The binder, an antibody Fv, covers a mostly helical surface of a PqqD family protein from Enterocloster. One helix supplies most of that surface, mixing nonpolar side chains with acidic ones, and nearby loops add to its edges. All structures here are computed, and every change in binding is a prediction, not a measurement.

Target sequence: MQEEKEAKVVMLRNGENVSVSCWNVDLPGLAMMLGVFAGTVATEAIKRGMSVDDVKDAMLDIFLASTARLDERAVEEIINGNTVL

Starting design: VH: EVQLQESGPSLVKPSQTLSLTCSVTGDSILFGVWSWIRKFPGNKLEYMGYILNPEIILYHPSLKSRISITRDTSKNQYYLQLNSVTTEDTATYYCASYLGDVWGAGTTVTVSS VL: DIVLTQSPATLSVTPGDSVSLSCRASQSVGSLLHWYQQKSHESPRLLIKYASTRASGIPSRFSGSGSGTDFTLSINSVETEDFGMYFCQQFSSGHITFGGGTKLEIK

Backbone model:
Amino acid sequence: MQEEKEAKVVMLRNGENVSVSCWNVDLPGLAMMLGVFAGTVATEAIKRGMSVDDVKDAMLDIFLASTARLDERAVEEIINGNTVL
Amino acid sequence: EVQLQESGPSLVKPSQTLSLTCSVTGDSILFGVWSWIRKFPGNKLEYMGYILNPEIILYHPSLKSRISITRDTSKNQYYLQLNSVTTEDTATYYCASYLGDVWGAGTTVTVSS
Amino acid sequence: DIVLTQSPATLSVTPGDSVSLSCRASQSVGSLLHWYQQKSHESPRLLIKYASTRASGIPSRFSGSGSGTDFTLSINSVETEDFGMYFCQQFSSGHITFGGGTKLEIK
Repeated sequence: MQEEKEAKVVMLRNGENVSVSCWNVDLPGLAMMLGVFAGTVATEAIKRGMSVDDVKDAMLDIFLASTARLDERAVEEIINGNTVL
Repeated sequence: EVQLQESGPSLVKPSQTLSLTCSVTGDSILFGVWSWIRKFPGNKLEYMGYILNPEIILYHPSLKSRISITRDTSKNQYYLQLNSVTTEDTATYYCASYLGDVWGAGTTVTVSS
Repeated sequence: DIVLTQSPATLSVTPGDSVSLSCRASQSVGSLLHWYQQKSHESPRLLIKYASTRASGIPSRFSGSGSGTDFTLSINSVETEDFGMYFCQQFSSGHITFGGGTKLEIK
């Protein structure tokens, strides 16, 4: 049966280590999940007393820092699958 | 209120390793991105790199062969190591948040025989 | 590397003048550009984030504009505490760079 299979993303944190496992994902689904997760993180930060502006700044910093390796040389290395600068 | 403070030697000999510590107070370094920046004589700024976590670190390409940025979350500190220094590494070194809204006071390091 | 060229290198003005400082990028950086002020013996201070958004606590006489390759920091009615160095910084790629700076000094 080729009908829908549930897409799943599991993140497991043990100390400073985080693993990510994905099943039946595609790019649109990952984008949707990313938006929902960002909202969850923002809500938790606000509950802990951060202002909305501070939460937005912190989350933008995390996003930009995490994606900086996508410069032209990093993209070639990501496509090749082995080395990140 | 988040505060950053650099510490380390003010004088380092050529070919040695420069090691600096940034102590962060007022918030945990776990939620943020943390940078090292230096200012050369002549008012030129260079972004040396940043750390989000041990798997997400960025270095200036010209420094990649000799720089290391690390952290110790139990001490709420992050660190700069710069190997094989020359007189051209003489600068004021700053720790700062990635956004740049919080900076340490800076520490001047002279590389001289 | 993306080169940021700031002009003029030095700008001499009288308090009360309004000024514009230029930052030109060698390739498009979108809106991923910050402006900093650094006074003598002080750490840099974030003025404008993302080309046009004032940072918290920055007086309204400071404003930023531009996108792509041409950016401007404007100061309406310069005050005596505004003299010092001004830097732009881009972060559109993995190669984060600063401009060479503009010195704002009293005429």

Residues are numbered sequentially along each chain, not by an antibody scheme. At the start, heavy-chain F31, V33, Y50 and Y98 lie along the target helix between A58 and A65, and light-chain Y50 and F91 cover target L60 and L64. Heavy-chain R71 and light-chain K49 form salt bridges with target E16 and D57, respectively. Each mutant is built on the working design, the best so far, and compared with it.

## Mutant 1

The edits are heavy-chain I56H + Y98N. I56, in CDR-H2, rests on target S66, and Y98, in CDR-H3, lies across target D61 and L64. The pair is predicted to diminish binding sharply, and no reliable bound structure emerges. Both edits make a packing side chain more polar, which may be costly, but their effects cannot be separated.

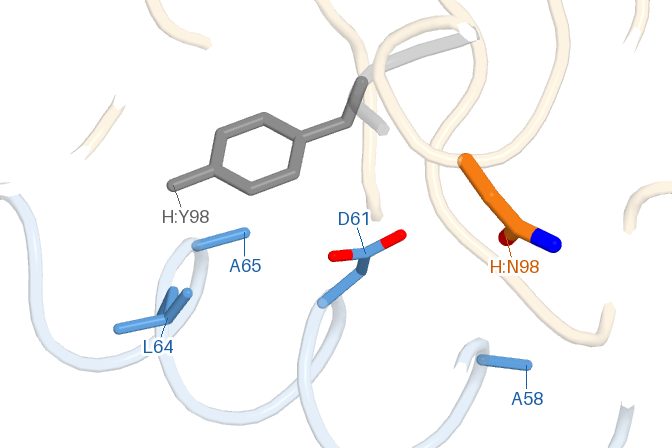
Heavy-chain Y98N near target A58, D61, L64 and A65, with the old side chain gray, the new one orange and target residues blue. The close-ups each come from a single predicted structure, whose polar contacts are dashed; a bond that most other predictions lack is treated as absent in the text.

## Mutant 2

Heavy-chain Y50M + I56A is combined with light-chain Y50F. Heavy-chain Y50 packs against target A65 and hydrogen-bonds to its backbone, I56 meets target S66, and light-chain Y50 covers target L60. Predicted binding falls steeply. The model cannot place the binder with confidence, so any explanation is tentative: methionine lacks the tyrosine hydroxyl, and alanine offers little packing surface.

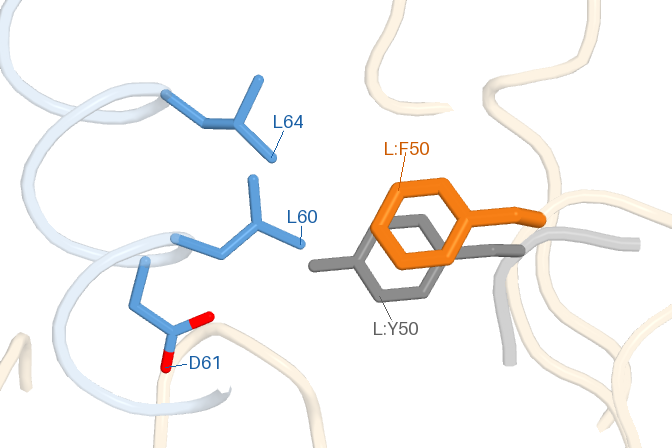
Light-chain Y50F beside target L60, D61 and L64.

## Mutant 3

Heavy-chain F31L + Y50N + I56V shrinks three side chains. F31, in CDR-H1, sits against target M50, A58 and I62, while Y50 holds target A65 and I56 meets S66. This mutant is predicted to diminish binding. L31 and V56 only graze the helix, and N50 has no lasting contact. The shorter side chains probably leave the interface underfilled, despite a new backbone hydrogen bond from light-chain G94 to target D71.

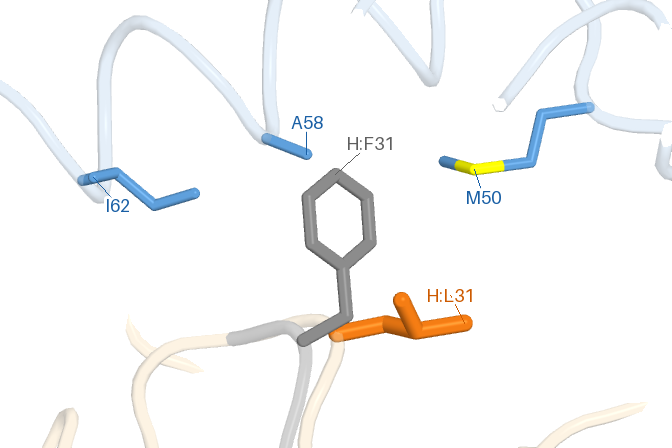
Heavy-chain F31L with target M50, A58 and I62.

## Mutant 4

Heavy-chain G32L + I57T alters CDR-H1 and CDR-H2 at positions with no steady hold on the target. The edits are predicted to boost binding, and both enter the working design. L32 only brushes target I62, and T57 brushes R69. More happens nearby: heavy-chain I29 now packs against target R48 and M50, and L30 against V41, while F31 and L52 loosen on I62. The gain may come from CDR-H1 settling into a different position.

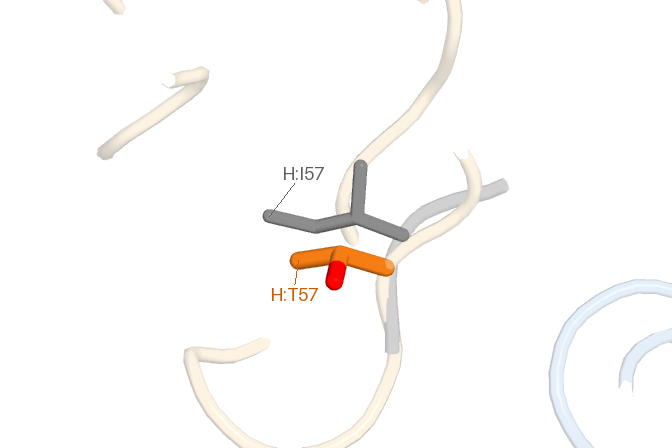
Heavy-chain I57T, with no target residue near enough to be drawn.

## Mutant 5

Next is heavy-chain F31Y + P54E + Y98F. F31 contacts target M50, P54 sits on target E16, and Y98 spans target D61 and L64. Together they are predicted to diminish binding greatly. No dependable complex results, leaving no contacts to explain the loss or pin it on one edit.

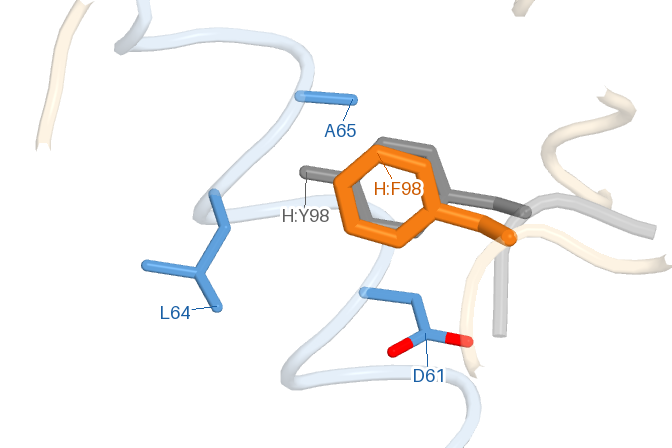
Heavy-chain Y98F near target D61, L64 and A65.

## Mutant 6

In heavy-chain L32Y + Y50L + L52A, the outgoing L32 and L52 both skim target I62, L52 also skims S66, and Y50 is hydrogen-bonded to the target A65 backbone. A large drop in binding is predicted, and the binder's placement becomes uncertain. Leucine cannot make the tyrosine's hydrogen bond, though the size changes at the other two positions could also contribute.

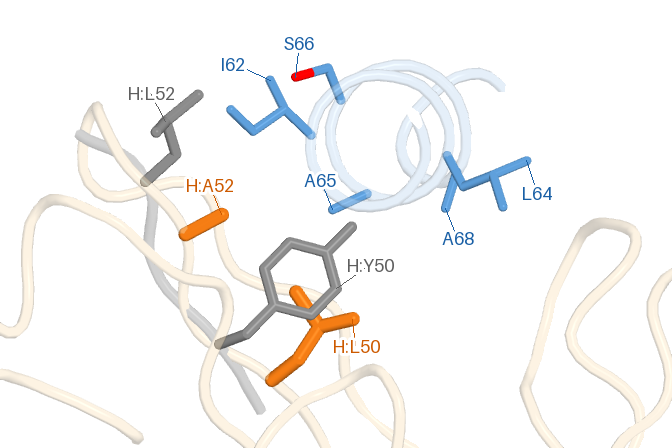
Heavy-chain Y50L + L52A among target I62, L64, A65, S66 and A68.

## Mutant 7

Heavy-chain N53R comes with light-chain L32I + S93R. N53 lightly touches target E16 and V18, S93 lightly touches target D71, and L32 has no regular partner. The combination is predicted to diminish binding severely. Although both arginines replace residues near target acids, no trustworthy complex forms and the cause remains unclear. A nearby opposite charge does not guarantee a useful salt bridge.

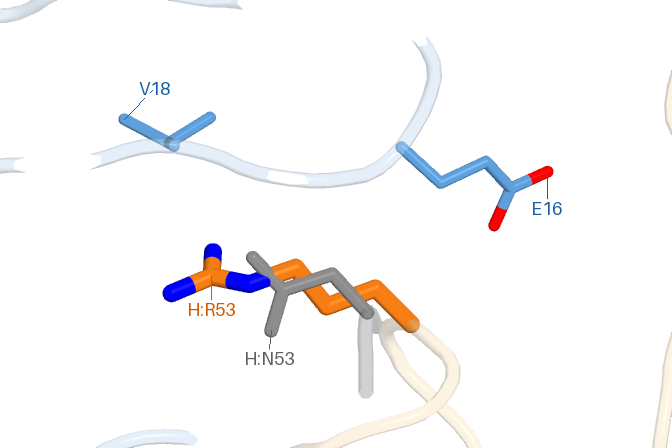
Heavy-chain N53R beside target E16 and V18.

## Mutant 8

The edits are heavy-chain F31Y + N53T + D101R. F31 rests on target M50, N53 grazes target E16 and V18, and D101, in CDR-H3, makes no steady contact. The prediction is a boost in binding, so this becomes the working design.

R101 forms a salt bridge with target D61, packs against D57 and hydrogen-bonds to its backbone. Y31 covers target A58 as well as M50, T53 still only grazes E16, and heavy-chain T57 gains a hydrogen bond to target R69. Heavy-chain L99 gives up its contacts with target D57 and D61. Replacing a negative charge with a positive one beside these two acids is a plausible source of the gain, though it is not tested alone.

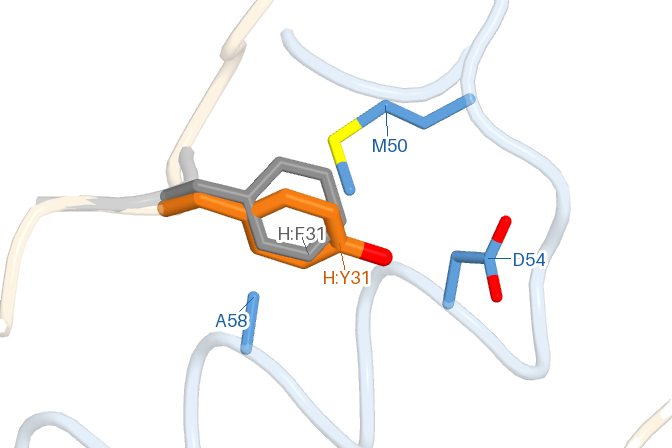
Heavy-chain F31Y with target M50, D54 and A58.

## Mutant 9

Heavy-chain Y50T and light-chain F91E replace neighboring contacts on the helix: Y50 on target A65, and F91, in CDR-L3, on target L64. Binding is predicted to diminish. T50 has no stable contact, and E91 scarcely meets L64. Threonine is probably too short for its hydroxyl to stand in for tyrosine's, and a carboxylate is a poor partner for leucine.

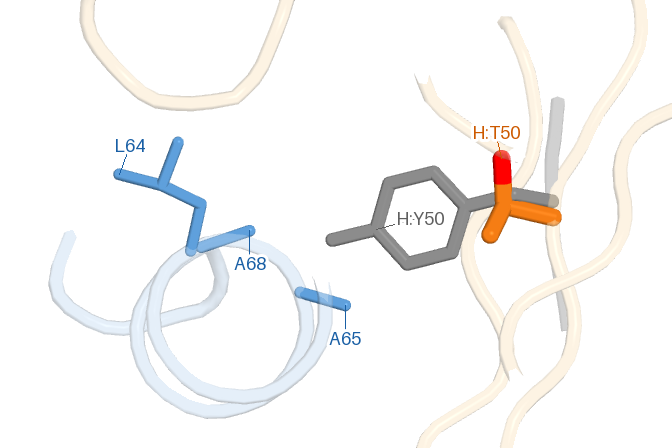
Heavy-chain Y50T near target L64, A65 and A68.

## Mutant 10

This mutant carries heavy-chain L30K + Y31R + Y50L. L30 nestles among target V41, A45 and M50, Y31 covers M50 and A58, and Y50 holds A65. The set is predicted to diminish binding. K30 keeps target M50 and gains a salt bridge to D54 but leaves V41 and A45, while R31 finds no steady partner. L50 packs on target A65 without the hydrogen bond. The new ion pair apparently cannot repay these losses.

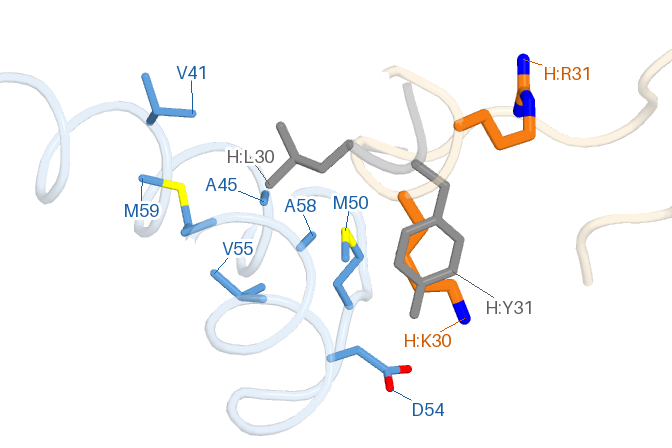
Heavy-chain L30K + Y31R near target V41, A45, M50, D54, V55, A58 and M59.

## Mutant 11

Heavy-chain L30A + L32Y redistributes bulk within CDR-H1. L30 occupies the target patch of V41, A45 and M50, whereas L32 just reaches target I62. The model predicts diminished binding. Y32 packs against target M50 and A58, but A30 loses its hold, and heavy-chain I29 comes away from target R48 and M50. A ring two positions along seems unable to replace the leucine in that patch.

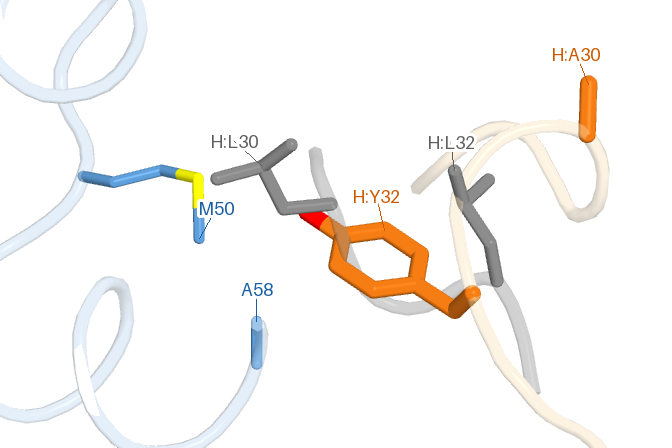
Heavy-chain L30A + L32Y with target M50 and A58, the old binder laid onto the new pose.

## Mutant 12

Heavy-chain Y98H is paired with light-chain S93N. Y98 lies over target D61, L64 and A65, and S93 grazes target D71. The pair is predicted to diminish binding by a wide margin. N93 touches D71 just as lightly, while H98 shifts to target A58 and D61, leaving L64 and A65. CDR-H1 also loses packing. The smaller, more polar ring is the likelier cause, since it no longer covers that nonpolar part of the helix.

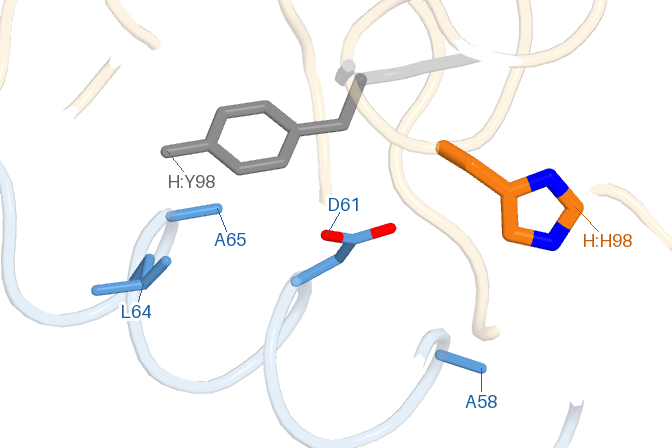
Heavy-chain Y98H near target A58, D61, L64 and A65.

## Mutant 13

Heavy-chain T57I + Y98F joins light-chain H95P. T57 hydrogen-bonds to target R69, Y98 covers target D61, L64 and A65, and H95 packs against and hydrogen-bonds to target E72. Predicted binding is essentially unchanged, and the working design stays as it is. F98 keeps the tyrosine's packing, I57 only brushes R69, and P95 leaves E72. This suggests that the hydroxyl at position 98 and these peripheral hydrogen bonds are dispensable, although opposing effects could cancel.

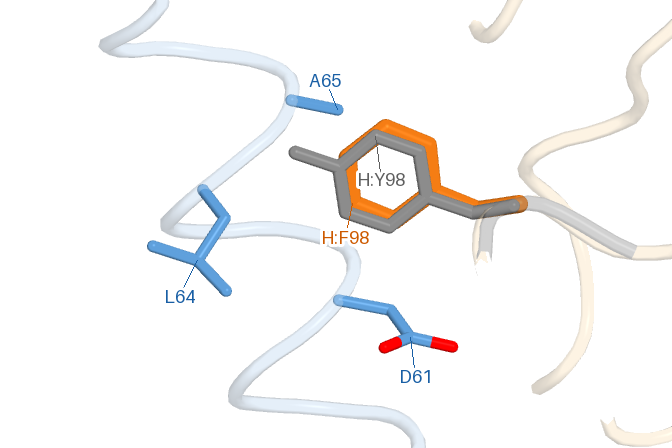
Heavy-chain Y98F against target D61, L64 and A65.

## Mutant 14

Here the edits are heavy-chain Y50R + I56L and light-chain H95N. Y50 is bonded to the target A65 backbone, I56 skims A65 and S66, and H95 holds target E72. They are predicted to diminish binding. L56 packs on target S66, but R50 only grazes L64, A65 and A68, and N95 hardly reaches E72. Because mutant 13 tolerates losing the E72 contact, the missing tyrosine is the stronger suspect.

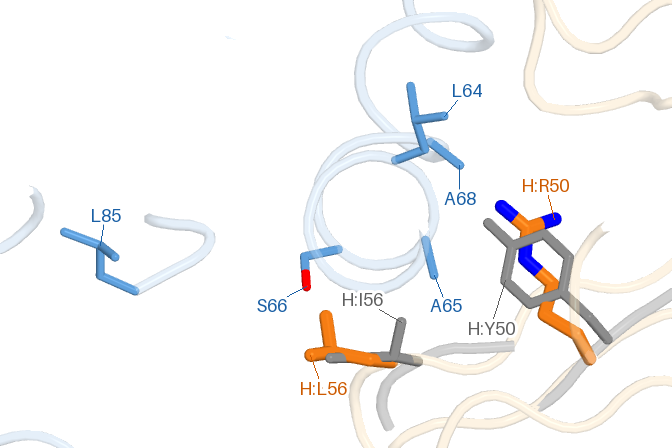
Heavy-chain Y50R + I56L with target L64, A65, S66, A68 and L85.

## Mutant 15

Heavy-chain Y50V + T57Q and light-chain H95K replace residues that hydrogen-bond to target A65, R69 and E72, respectively. Diminished binding is the predicted result. V50 and K95 make no lasting contact, and Q57 merely brushes R69. Mutant 13 gives up the latter two bonds at no net cost, which again points toward heavy-chain position 50.

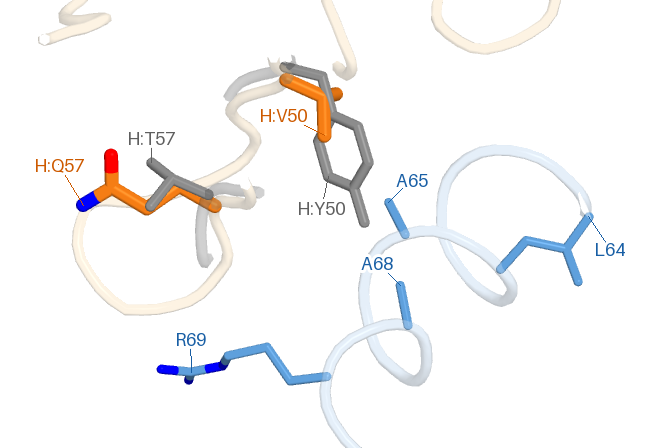
Heavy-chain Y50V + T57Q near target L64, A65, A68 and R69.

## Mutant 16

The edits are heavy-chain I29G + P54E + Y98F. I29 packs against target A45, R48 and M50, P54 against E16, and Y98 against D61, L64 and A65. This set is predicted to boost binding and is carried into the working design.

E54 makes a backbone-to-backbone hydrogen bond with target E16, which proline cannot donate, and another hydrogen bond to N17. F98 preserves the ring's packing. G29 only grazes target M50, but heavy-chain L30 adds target M59 and Y31 hydrogen-bonds to D54, perhaps because glycine lets the loop reseat. Heavy-chain T57 loses its bonds to target R69. Mutant 5 also contains P54E + Y98F, along with the F31Y now in place, so the value of these edits appears to depend on their surroundings.

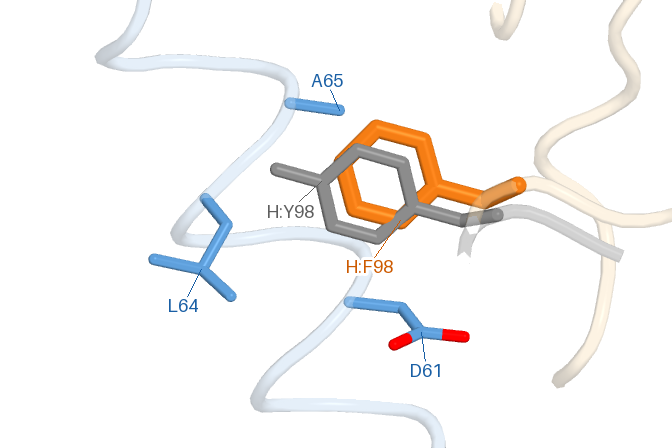
Heavy-chain Y98F alongside target D61, L64 and A65.

## Mutant 17

Heavy-chain G29I + L30W is combined with light-chain G94R. G29 grazes target M50, L30 fills the patch of V41, A45, M50 and M59, and the G94 backbone hydrogen-bonds to target D71. The edits are predicted to diminish binding. R94 gains a salt bridge to D71 and packs on target R69, yet neither I29 nor W30 holds the target, and heavy-chain Y31 loses target D54. The added bulk probably lifts CDR-H1 off its site.

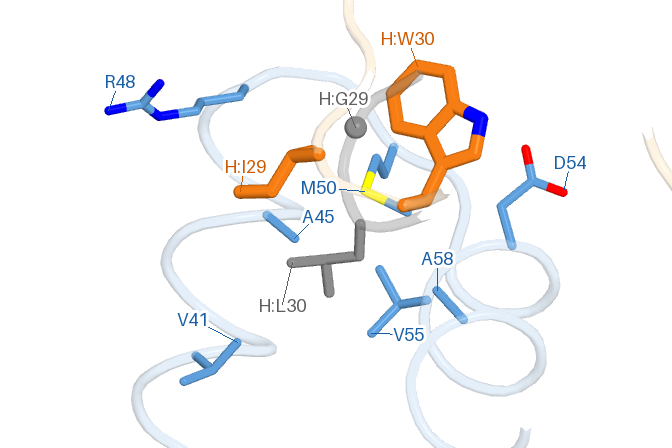
Heavy-chain G29I + L30W near target V41, A45, R48, M50, D54, V55 and A58.

## The final design

Mutant 16 is the best overall. It carries heavy-chain I29G + F31Y + G32L + N53T + P54E + I57T + Y98F + D101R, with the light chain unchanged. It is predicted to bind far better than the starting design, and its modelled interface is moderately confident.

Final sequence: VH: EVQLQESGPSLVKPSQTLSLTCSVTGDSGLYLVWSWIRKFPGNKLEYMGYILTEEITLYHPSLKSRISITRDTSKNQYYLQLNSVTTEDTATYYCASFLGRVWGAGTTVTVSS VL: DIVLTQSPATLSVTPGDSVSLSCRASQSVGSLLHWYQQKSHESPRLLIKYASTRASGIPSRFSGSGSGTDFTLSINSVETEDFGMYFCQQFSSGHITFGGGTKLEIK

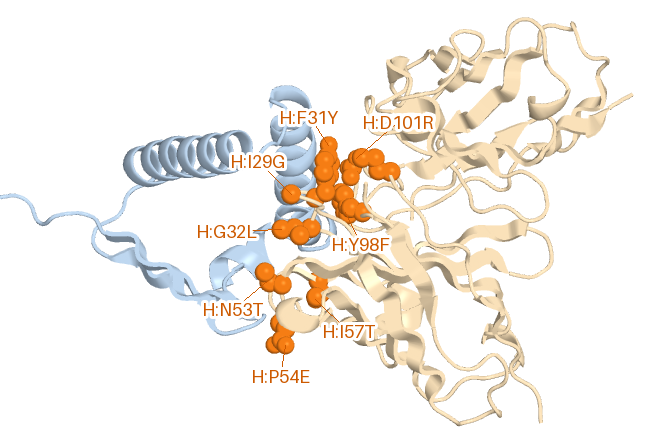
The final complex, with the target pale blue, the binder pale orange and side chains that differ from the start as orange spheres.

## What this target wants

The predictions favor aromatic cover for target L64 and A65: tyrosine at heavy-chain 50, whose hydroxyl can reach the A65 backbone, phenylalanine or tyrosine at heavy-chain 98, and phenylalanine at light-chain 91. Every mutant replacing heavy-chain Y50 diminishes predicted binding, though each has other edits too.

The target patch of V41, A45, M50 and M59 appears to suit leucine at heavy-chain 30. Beside it, tyrosine at 31 combines packing with hydrogen bonds to target D54 and D57. Arginine at heavy-chain 101 complements target D57 and D61. At target E16 and N17, the favored partners are heavy-chain E54 and E55, with framework R71 and T73.

The predictions argue against small or polar replacements for the central rings, and against alanine, lysine or tryptophan at heavy-chain 30. Contacts with target R69 and E72 look more negotiable, and new salt bridges at the rim do not appear worth the loss of nonpolar packing.